Engineer: The target is the Plasmodium DNA/RNA-binding protein Alba-like domain-containing protein.

Target sequence: MNQKTSYKLLLDTKPSKIQNHVNDCLEKMIMGEVEIIARNYAIPKAFSVLEVLKTKVPDLNYSIKYNNLEATGPDRRQLLEINISVSFKK

Starting minibinder: MNEEEKKLAKRIIRHFIIFEKRAKASGVLSGEELKEILKILIKGLVEEIAGDDEDPKELAKELYSIYKELKKELQ

A model of the two together, with the target as the first chain:
């Protein structure tokens, strides 16, 4: 029926309501897998989005992957990225 | 904090503890950086949970207490 697509939700440190992100995930999950992506100080937001989403979708299919990103330049801080894939159970 | 809010906070804090262990083991983040991220997590939880009649400082203390308890359990 629908072409499977991957929607990427990039979280940042700007003030935002967790429920708005959760609603975005639910809407986009109809179309396929959603990737919740956060780096460094935005990572706590990703945990909140995941756990609230789990309360709304009891058998949520999800996986968590961590990536170590290295910035260019001698004094650039290292970046830790979390990638949480979520989808409805097949 | 009611029971449902406490359960949600515990699940979120458990994710952080697992993340904390992983970040320390890989050496990507320092203990000081992880303390800053924990502060951000706790502040965010306070902002999501605190109603008009809840004291943010007392809620933060409760959340830090939960973190300490869960960290002992997961050792």
């Amino acid at each position: 029926m629908n072409q499977k697509t991957s929607y990427k939700l990039l979280l940042d440190t700007k003030p935002s309501k967790i429920q708005n992100h959760v609603n975005d995930c639910l809407e986009k999950m109809i179309m396929g897998e959603v990737e919740i992506i956060a780096r460094n100080y935005a990572i706590p937001k990703a945990f909140s989005v995941l756990e609230v989403l789990k309360t709304k979708v009891p058998d949520l299919n999800y996986s968590i992957k961590y990536n170590n990103l290295e910035a260019t330049g001698p004094d650039r801080r290292q970046l830790l990225e979390i990638n949480i894939s979520v989808s409805f159970k097949k | 904090m009611n029971e449902e809010e406490k359960k949600l906070a515990k699940r979120i804090i458990r994710h952080f503890i697992i993340f904390e262990k992983r970040a320390k083991a890989s050496g990507v983040l320092s203990g000081e950086e992880l303390k800053e991220i924990l502060k951000i997590l706790i502040k965010g939880l306070v902002e999501e949970i605190a109603g008009d009649d809840e004291d943010p400082k007392e809620l933060a203390k409760e959340l830090y207490s939960i973190y300490k308890e869960l960290k002992k359990e997961l050792q």

All structures and binding outcomes here are computed predictions, not measurements.

What does swapping binder histidine 15 to aspartate do?

Analyst: His15, in helix 1, rests against target Phe47 and Glu51 and hydrogen-bonds to the latter. The candidate is a better predicted binder and becomes the baseline. Asp15 keeps both neighbours but loses the hydrogen bond and puts like charges together, so the contacts don't explain the gain.

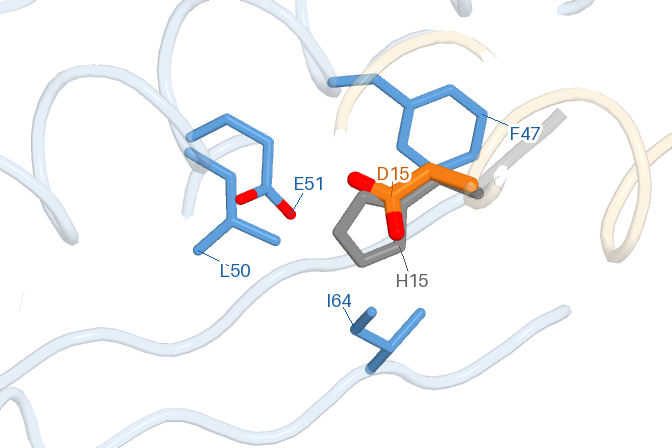
Histidine 15 to aspartate, with the old side chain gray, the new one orange, and target residues including Phe47 and Glu51 blue. Each close-up shows one of several predicted models, with close polar atoms joined by dashes; some don't hold up in repeat predictions, and the text doesn't count them.

Engineer: What about valine 28 to arginine?

Analyst: This loop valine touches target Asn68 and Gln78. Predicted binding is about the same, so valine stays. Arginine adds hydrogen bonds to target Gln78 and the Leu69 backbone, perhaps offset by the cost of immobilizing a long side chain.

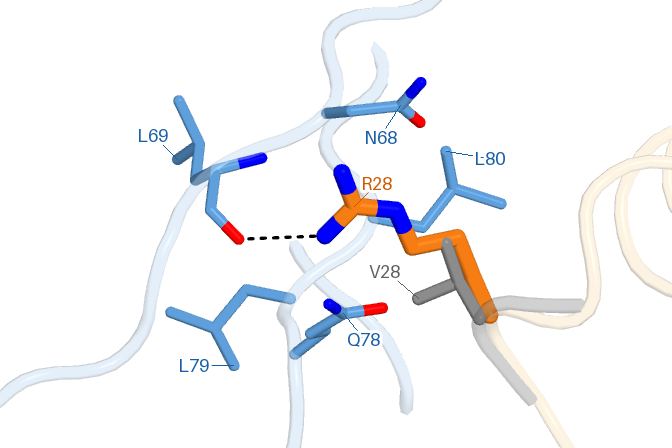
Valine 28 to arginine, beside target Asn68, Leu69 and Gln78.

Engineer: And leucine 8 to tyrosine?

Analyst: Leu8, in helix 1, lies against target Glu51 and Val52. The swap gives a far poorer predicted binder. Tyrosine only grazes target Ser48 and Val52, suggesting that its ring cannot settle where leucine does.

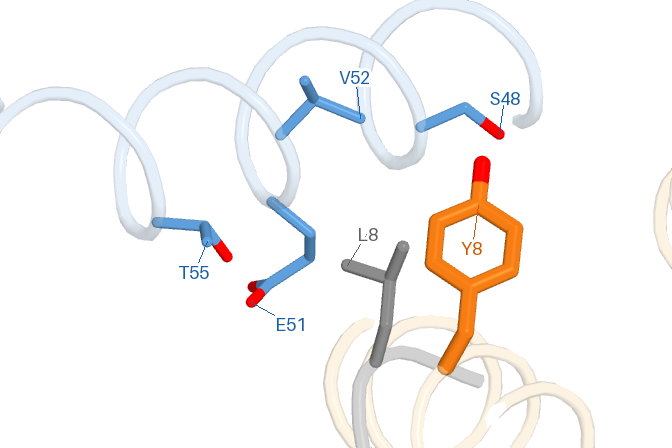
Leucine 8 to tyrosine, near target Ser48, Glu51 and Val52.

Engineer: How does leucine 8 to phenylalanine fare?

Analyst: It replaces the same leucine against target Glu51 and Val52, and is a much poorer predicted binder. Both contacts survive, so they don't explain the drop. The two swaps together suggest that a branched aliphatic shape fits better than a ring, and Leu8 stays.

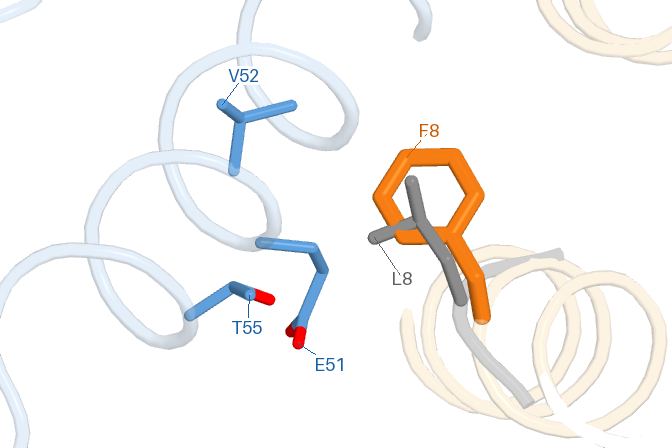
Leucine 8 to phenylalanine, with target Glu51 and Val52.

Engineer: What happens with arginine 11 to glutamate?

Analyst: Arg11, in helix 1, forms a salt bridge and a backbone hydrogen bond with target Glu51, but sits near the target's positive Lys54. The candidate is a comparable predicted binder. Glutamate still touches Glu51 but loses both bonds and faces a like charge. Relief from Lys54 may compensate.

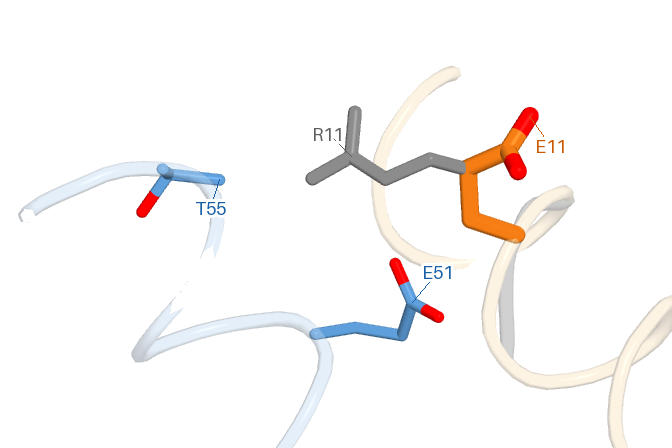
Arginine 11 to glutamate, beside target Glu51 and Thr55.

Engineer: And arginine 11 to asparagine?

Analyst: Again the original arginine pairs with target Glu51. Predicted binding hardly moves, and the baseline keeps Arg11. Asparagine simply leans on Glu51, which suggests the salt bridge is dispensable.

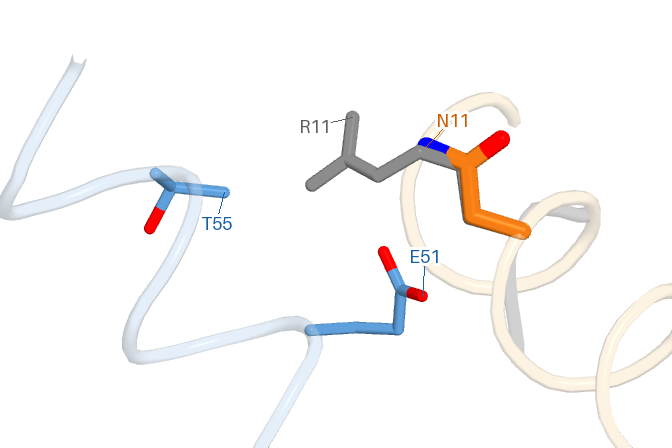
Arginine 11 to asparagine, beside target Glu51 and Thr55.

Engineer: What of isoleucine 12 to histidine?

Analyst: From helix 1, Ile12 nestles against Phe47, Ser48 and Glu51 on a target helix. This is a far poorer predicted binder, so isoleucine remains. The candidate has no reliable modelled placement on the target. A polar ring probably disrupts close hydrophobic packing.

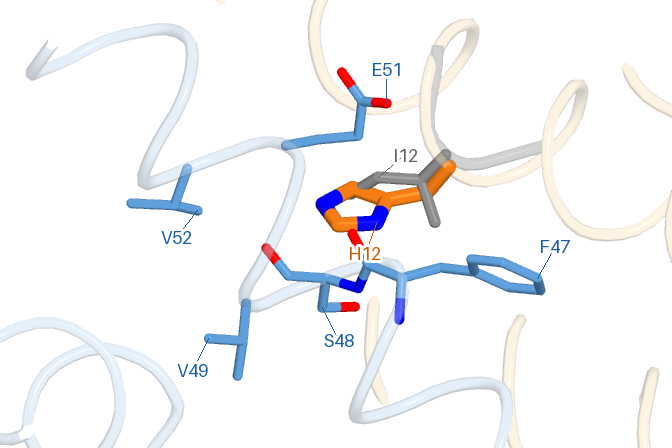
Isoleucine 12 to histidine, overlaid on the baseline's pose near target Phe47, Ser48 and Glu51.

Engineer: How about aspartate 15 to tyrosine?

Analyst: Asp15 touches target Phe47 and Glu51. Tyrosine makes a much poorer predicted binder and is dropped. How the two proteins meet becomes uncertain, possibly because the ring is too bulky for this spot.

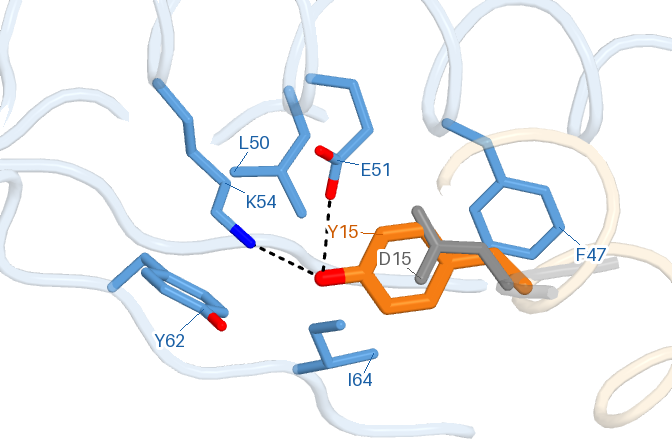
Aspartate 15 to tyrosine, among target Phe47, Leu50 and Glu51.

Engineer: What does arginine 22 to tyrosine do?

Analyst: Arg22, in helix 1, contacts target Tyr66. The result is a better predicted binder, and Tyr22 joins Asp15 in the baseline. It keeps that contact, reaches target Leu80 and hydrogen-bonds to target Asn68. A ring tipped with a hydroxyl likely suits these strands, which mix nonpolar and polar groups.

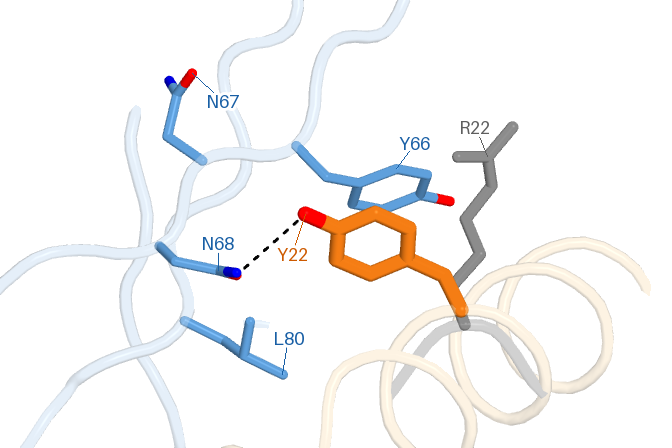
Arginine 22 to tyrosine, with target Tyr66, Asn68 and Leu80.

Engineer: And isoleucine 18 to leucine?

Analyst: Ile18, in helix 1, just brushes target Tyr66. The candidate is neither a better nor a poorer predicted binder, and isn't kept. Leucine makes no lasting target contact, so the position seems peripheral.

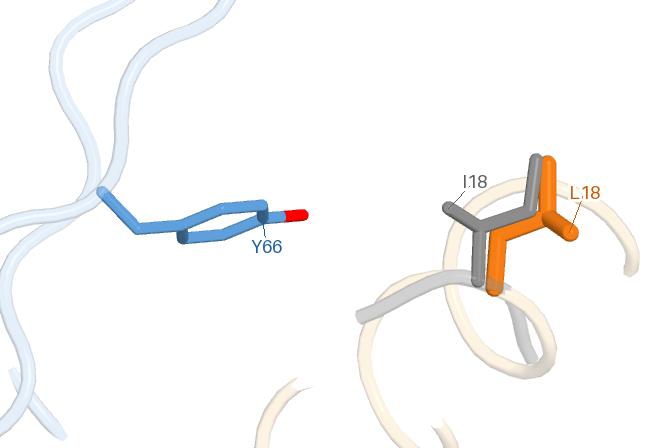
Isoleucine 18 to leucine, near target Tyr66.

Engineer: What about leucine 41 to lysine?

Analyst: Leu41, in helix 2, sits on target Pro44. A far poorer predicted binder results, so leucine stays. Lysine still touches Pro44 and hydrogen-bonds to its backbone and to target Ser48. However, binder Ile12, Val28 and Leu29 lose contact with target Phe47, Asn68 and Leu80, respectively. Accommodating the charge may shift the whole binder.

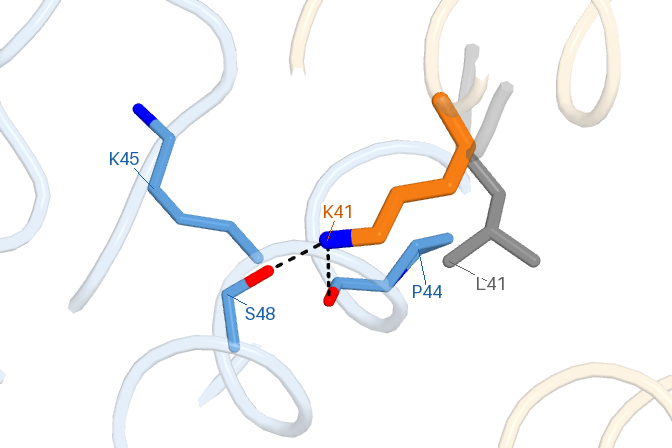
Leucine 41 to lysine, beside target Pro44, Lys45 and Ser48.

Engineer: How does serine 26 to histidine turn out?

Analyst: Ser26, late in helix 1, lightly touches target Asn68 and Leu80. This candidate is a poorer predicted binder and is set aside. Histidine skims only Asn68, and binder Val28 loses target Leu79, so the larger side chain may disturb the adjoining loop.

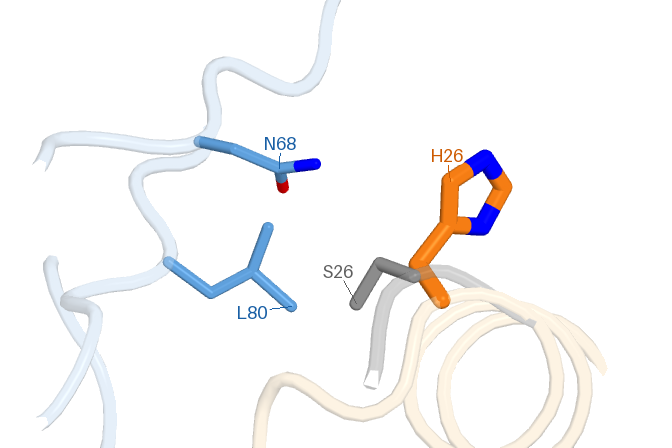
Serine 26 to histidine, near target Asn68 and Leu80.

Engineer: And aspartate 15 to isoleucine?

Analyst: The aspartate lies against target Phe47 and Glu51. Isoleucine yields a far poorer predicted binder. It touches only Phe47, which binder Ile12 no longer reaches. With aspartate ahead of histidine, tyrosine and isoleucine, the site seems to prefer something small and polar. Asp15 stays.

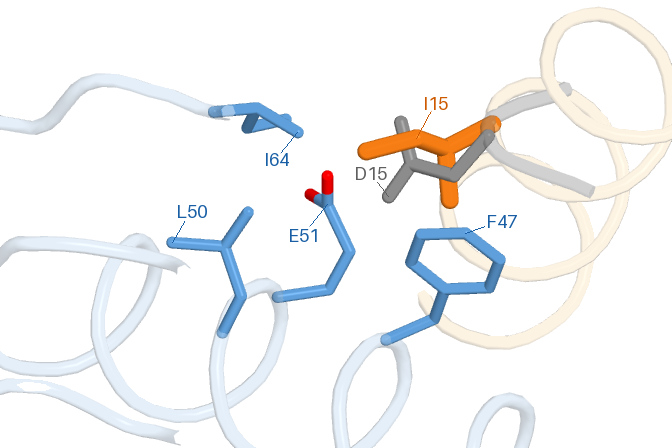
Aspartate 15 to isoleucine, with target Phe47 and Glu51.

Engineer: What comes of glutamate 48 to glutamine?

Analyst: Glu48, in helix 2, meets target Ile18. Predicted binding is essentially unchanged, and the baseline stands. Glutamine instead hydrogen-bonds to target Ser48, apparently an even trade.

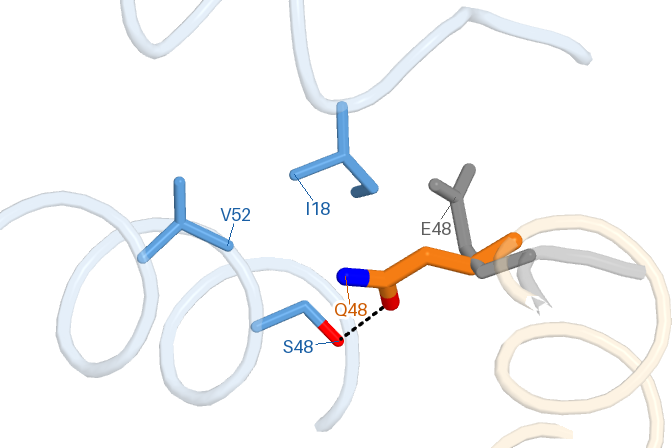
Glutamate 48 to glutamine, near target Ile18 and Ser48.

Engineer: How about valine 28 to phenylalanine?

Analyst: In this baseline, the loop valine contacts target Asn68, Gln78, Leu79 and Leu80. The swap produces a poorer predicted binder and is dropped. Phenylalanine retains only Asn68 and Leu80, while binder Tyr22 loses Leu80. The rigid ring may crowd a space that flexible arginine could adapt to.

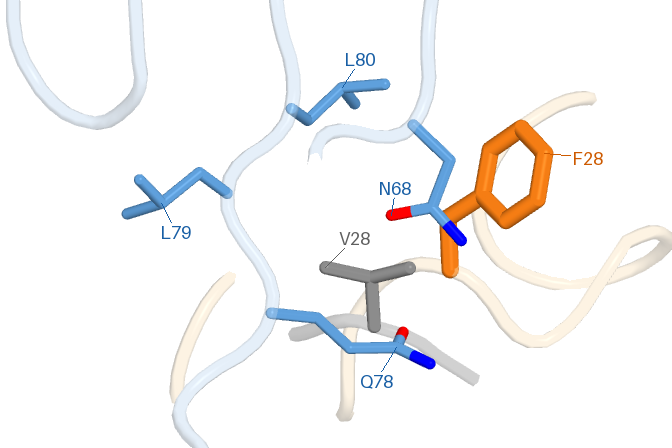
Valine 28 to phenylalanine, among target Asn68, Gln78, Leu79 and Leu80.

Engineer: And glycine 44 to isoleucine?

Analyst: Gly44, in helix 2, has no consistent target contact. The candidate is a similar predicted binder, so glycine remains. Isoleucine reaches target Ile18, Pro44 and Lys45, but binder Val28 loses target Asn68 and binder Ile37 loses target Asn40. The gains and losses may cancel.

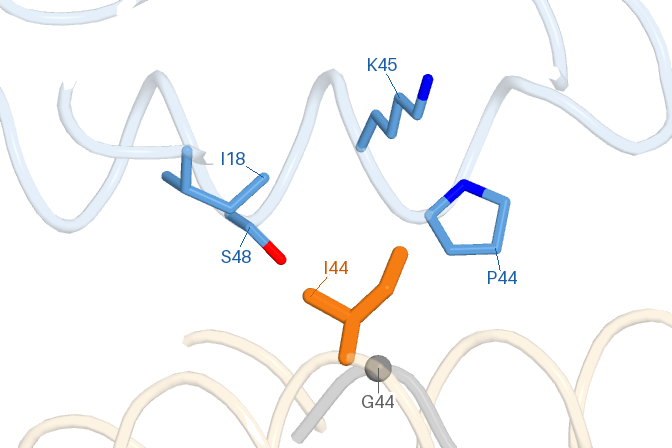
Glycine 44 to isoleucine, beside target Ile18, Pro44 and Lys45.

Engineer: What does glutamate 48 to aspartate do?

Analyst: The glutamate rests on target Ile18. Predicted binding holds level, and Glu48 stays. The shorter aspartate scarcely reaches Ile18, again suggesting that this contact contributes little.

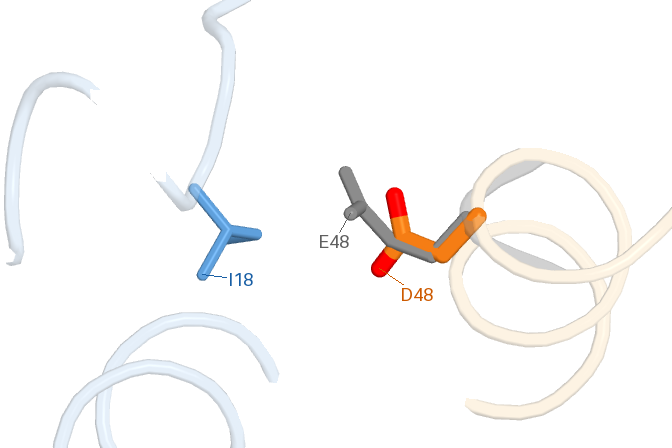
Glutamate 48 to aspartate, near target Ile18.

Engineer: What about phenylalanine 16 to leucine?

Analyst: Phe16, in helix 1, touches target Phe47. The result is about as good a predicted binder as the baseline, which is retained. Leucine makes only glancing contact with Phe47, so the pairing of rings appears optional.

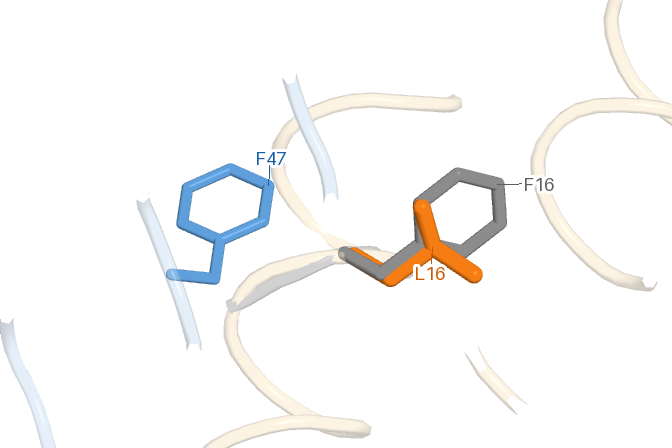
Phenylalanine 16 to leucine, beside target Phe47.

Engineer: And phenylalanine 19 to methionine?

Analyst: Phe19, in helix 1, sits in a hydrophobic patch of target Ile43, Phe47, Tyr66 and Leu80. The candidate is a better predicted binder and becomes the baseline. Methionine keeps those partners, while binder Tyr22 gains packing against target Asn68 and binder Val28 loses target Leu79. A flexible nonpolar chain may fit more easily and let Tyr22 settle.

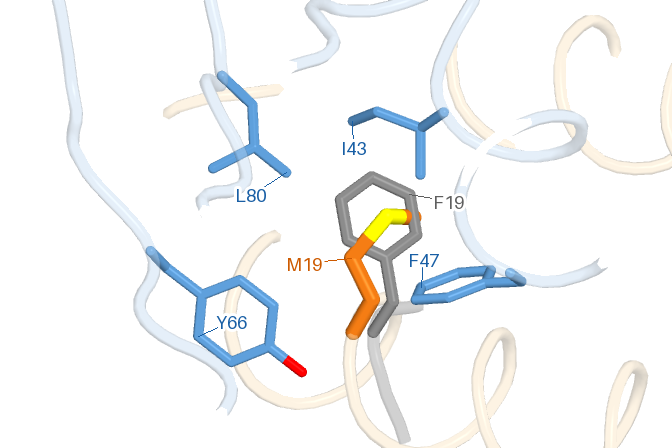
Phenylalanine 19 to methionine, among target Ile43, Phe47, Tyr66 and Leu80.

Engineer: Which design comes out best overall?

Analyst: The one combining histidine 15 to aspartate, arginine 22 to tyrosine and phenylalanine 19 to methionine. It is a far better predicted binder than the start, with a confidently modelled interface.

Final sequence: MNEEEKKLAKRIIRDFIIMEKYAKASGVLSGEELKEILKILIKGLVEEIAGDDEDPKELAKELYSIYKELKKELQ

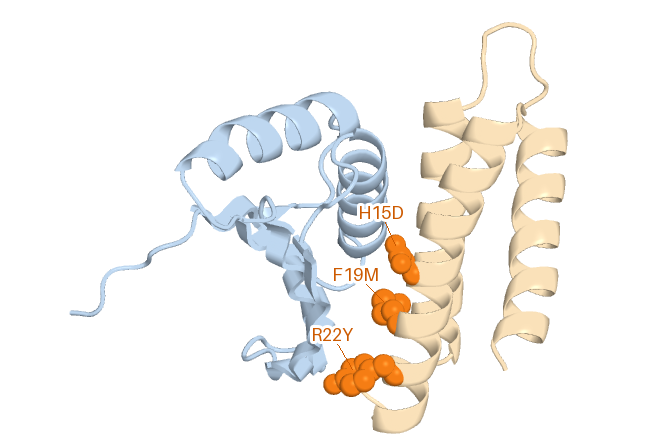
The final complex, with the target pale blue, the binder pale orange and side chains that differ from the start as orange spheres.

Engineer: So what does this target want from a binder?

Analyst: The predictions favor well-fitted aliphatic side chains: binder Leu8 and Ile12 along the target helix bearing Phe47 and Glu51, Met19 in the neighbouring hydrophobic patch, and Leu41 on target Pro44. They also favor small, polar Asp15 and aromatic Tyr22, which hydrogen-bonds to target Asn68. Binder Ile37 and Ile40 cover target Tyr41 and Pro44, though no swap tests them.

Binder positions 11, 16, 18, 44 and 48 tolerate the swaps tried. The predictions disfavor rings at 8, 12, 15, 26 and 28, isoleucine at 15 and lysine at 41. Added hydrogen bonds alone don't ensure better predicted binding, and preserving the surrounding packing appears to matter more.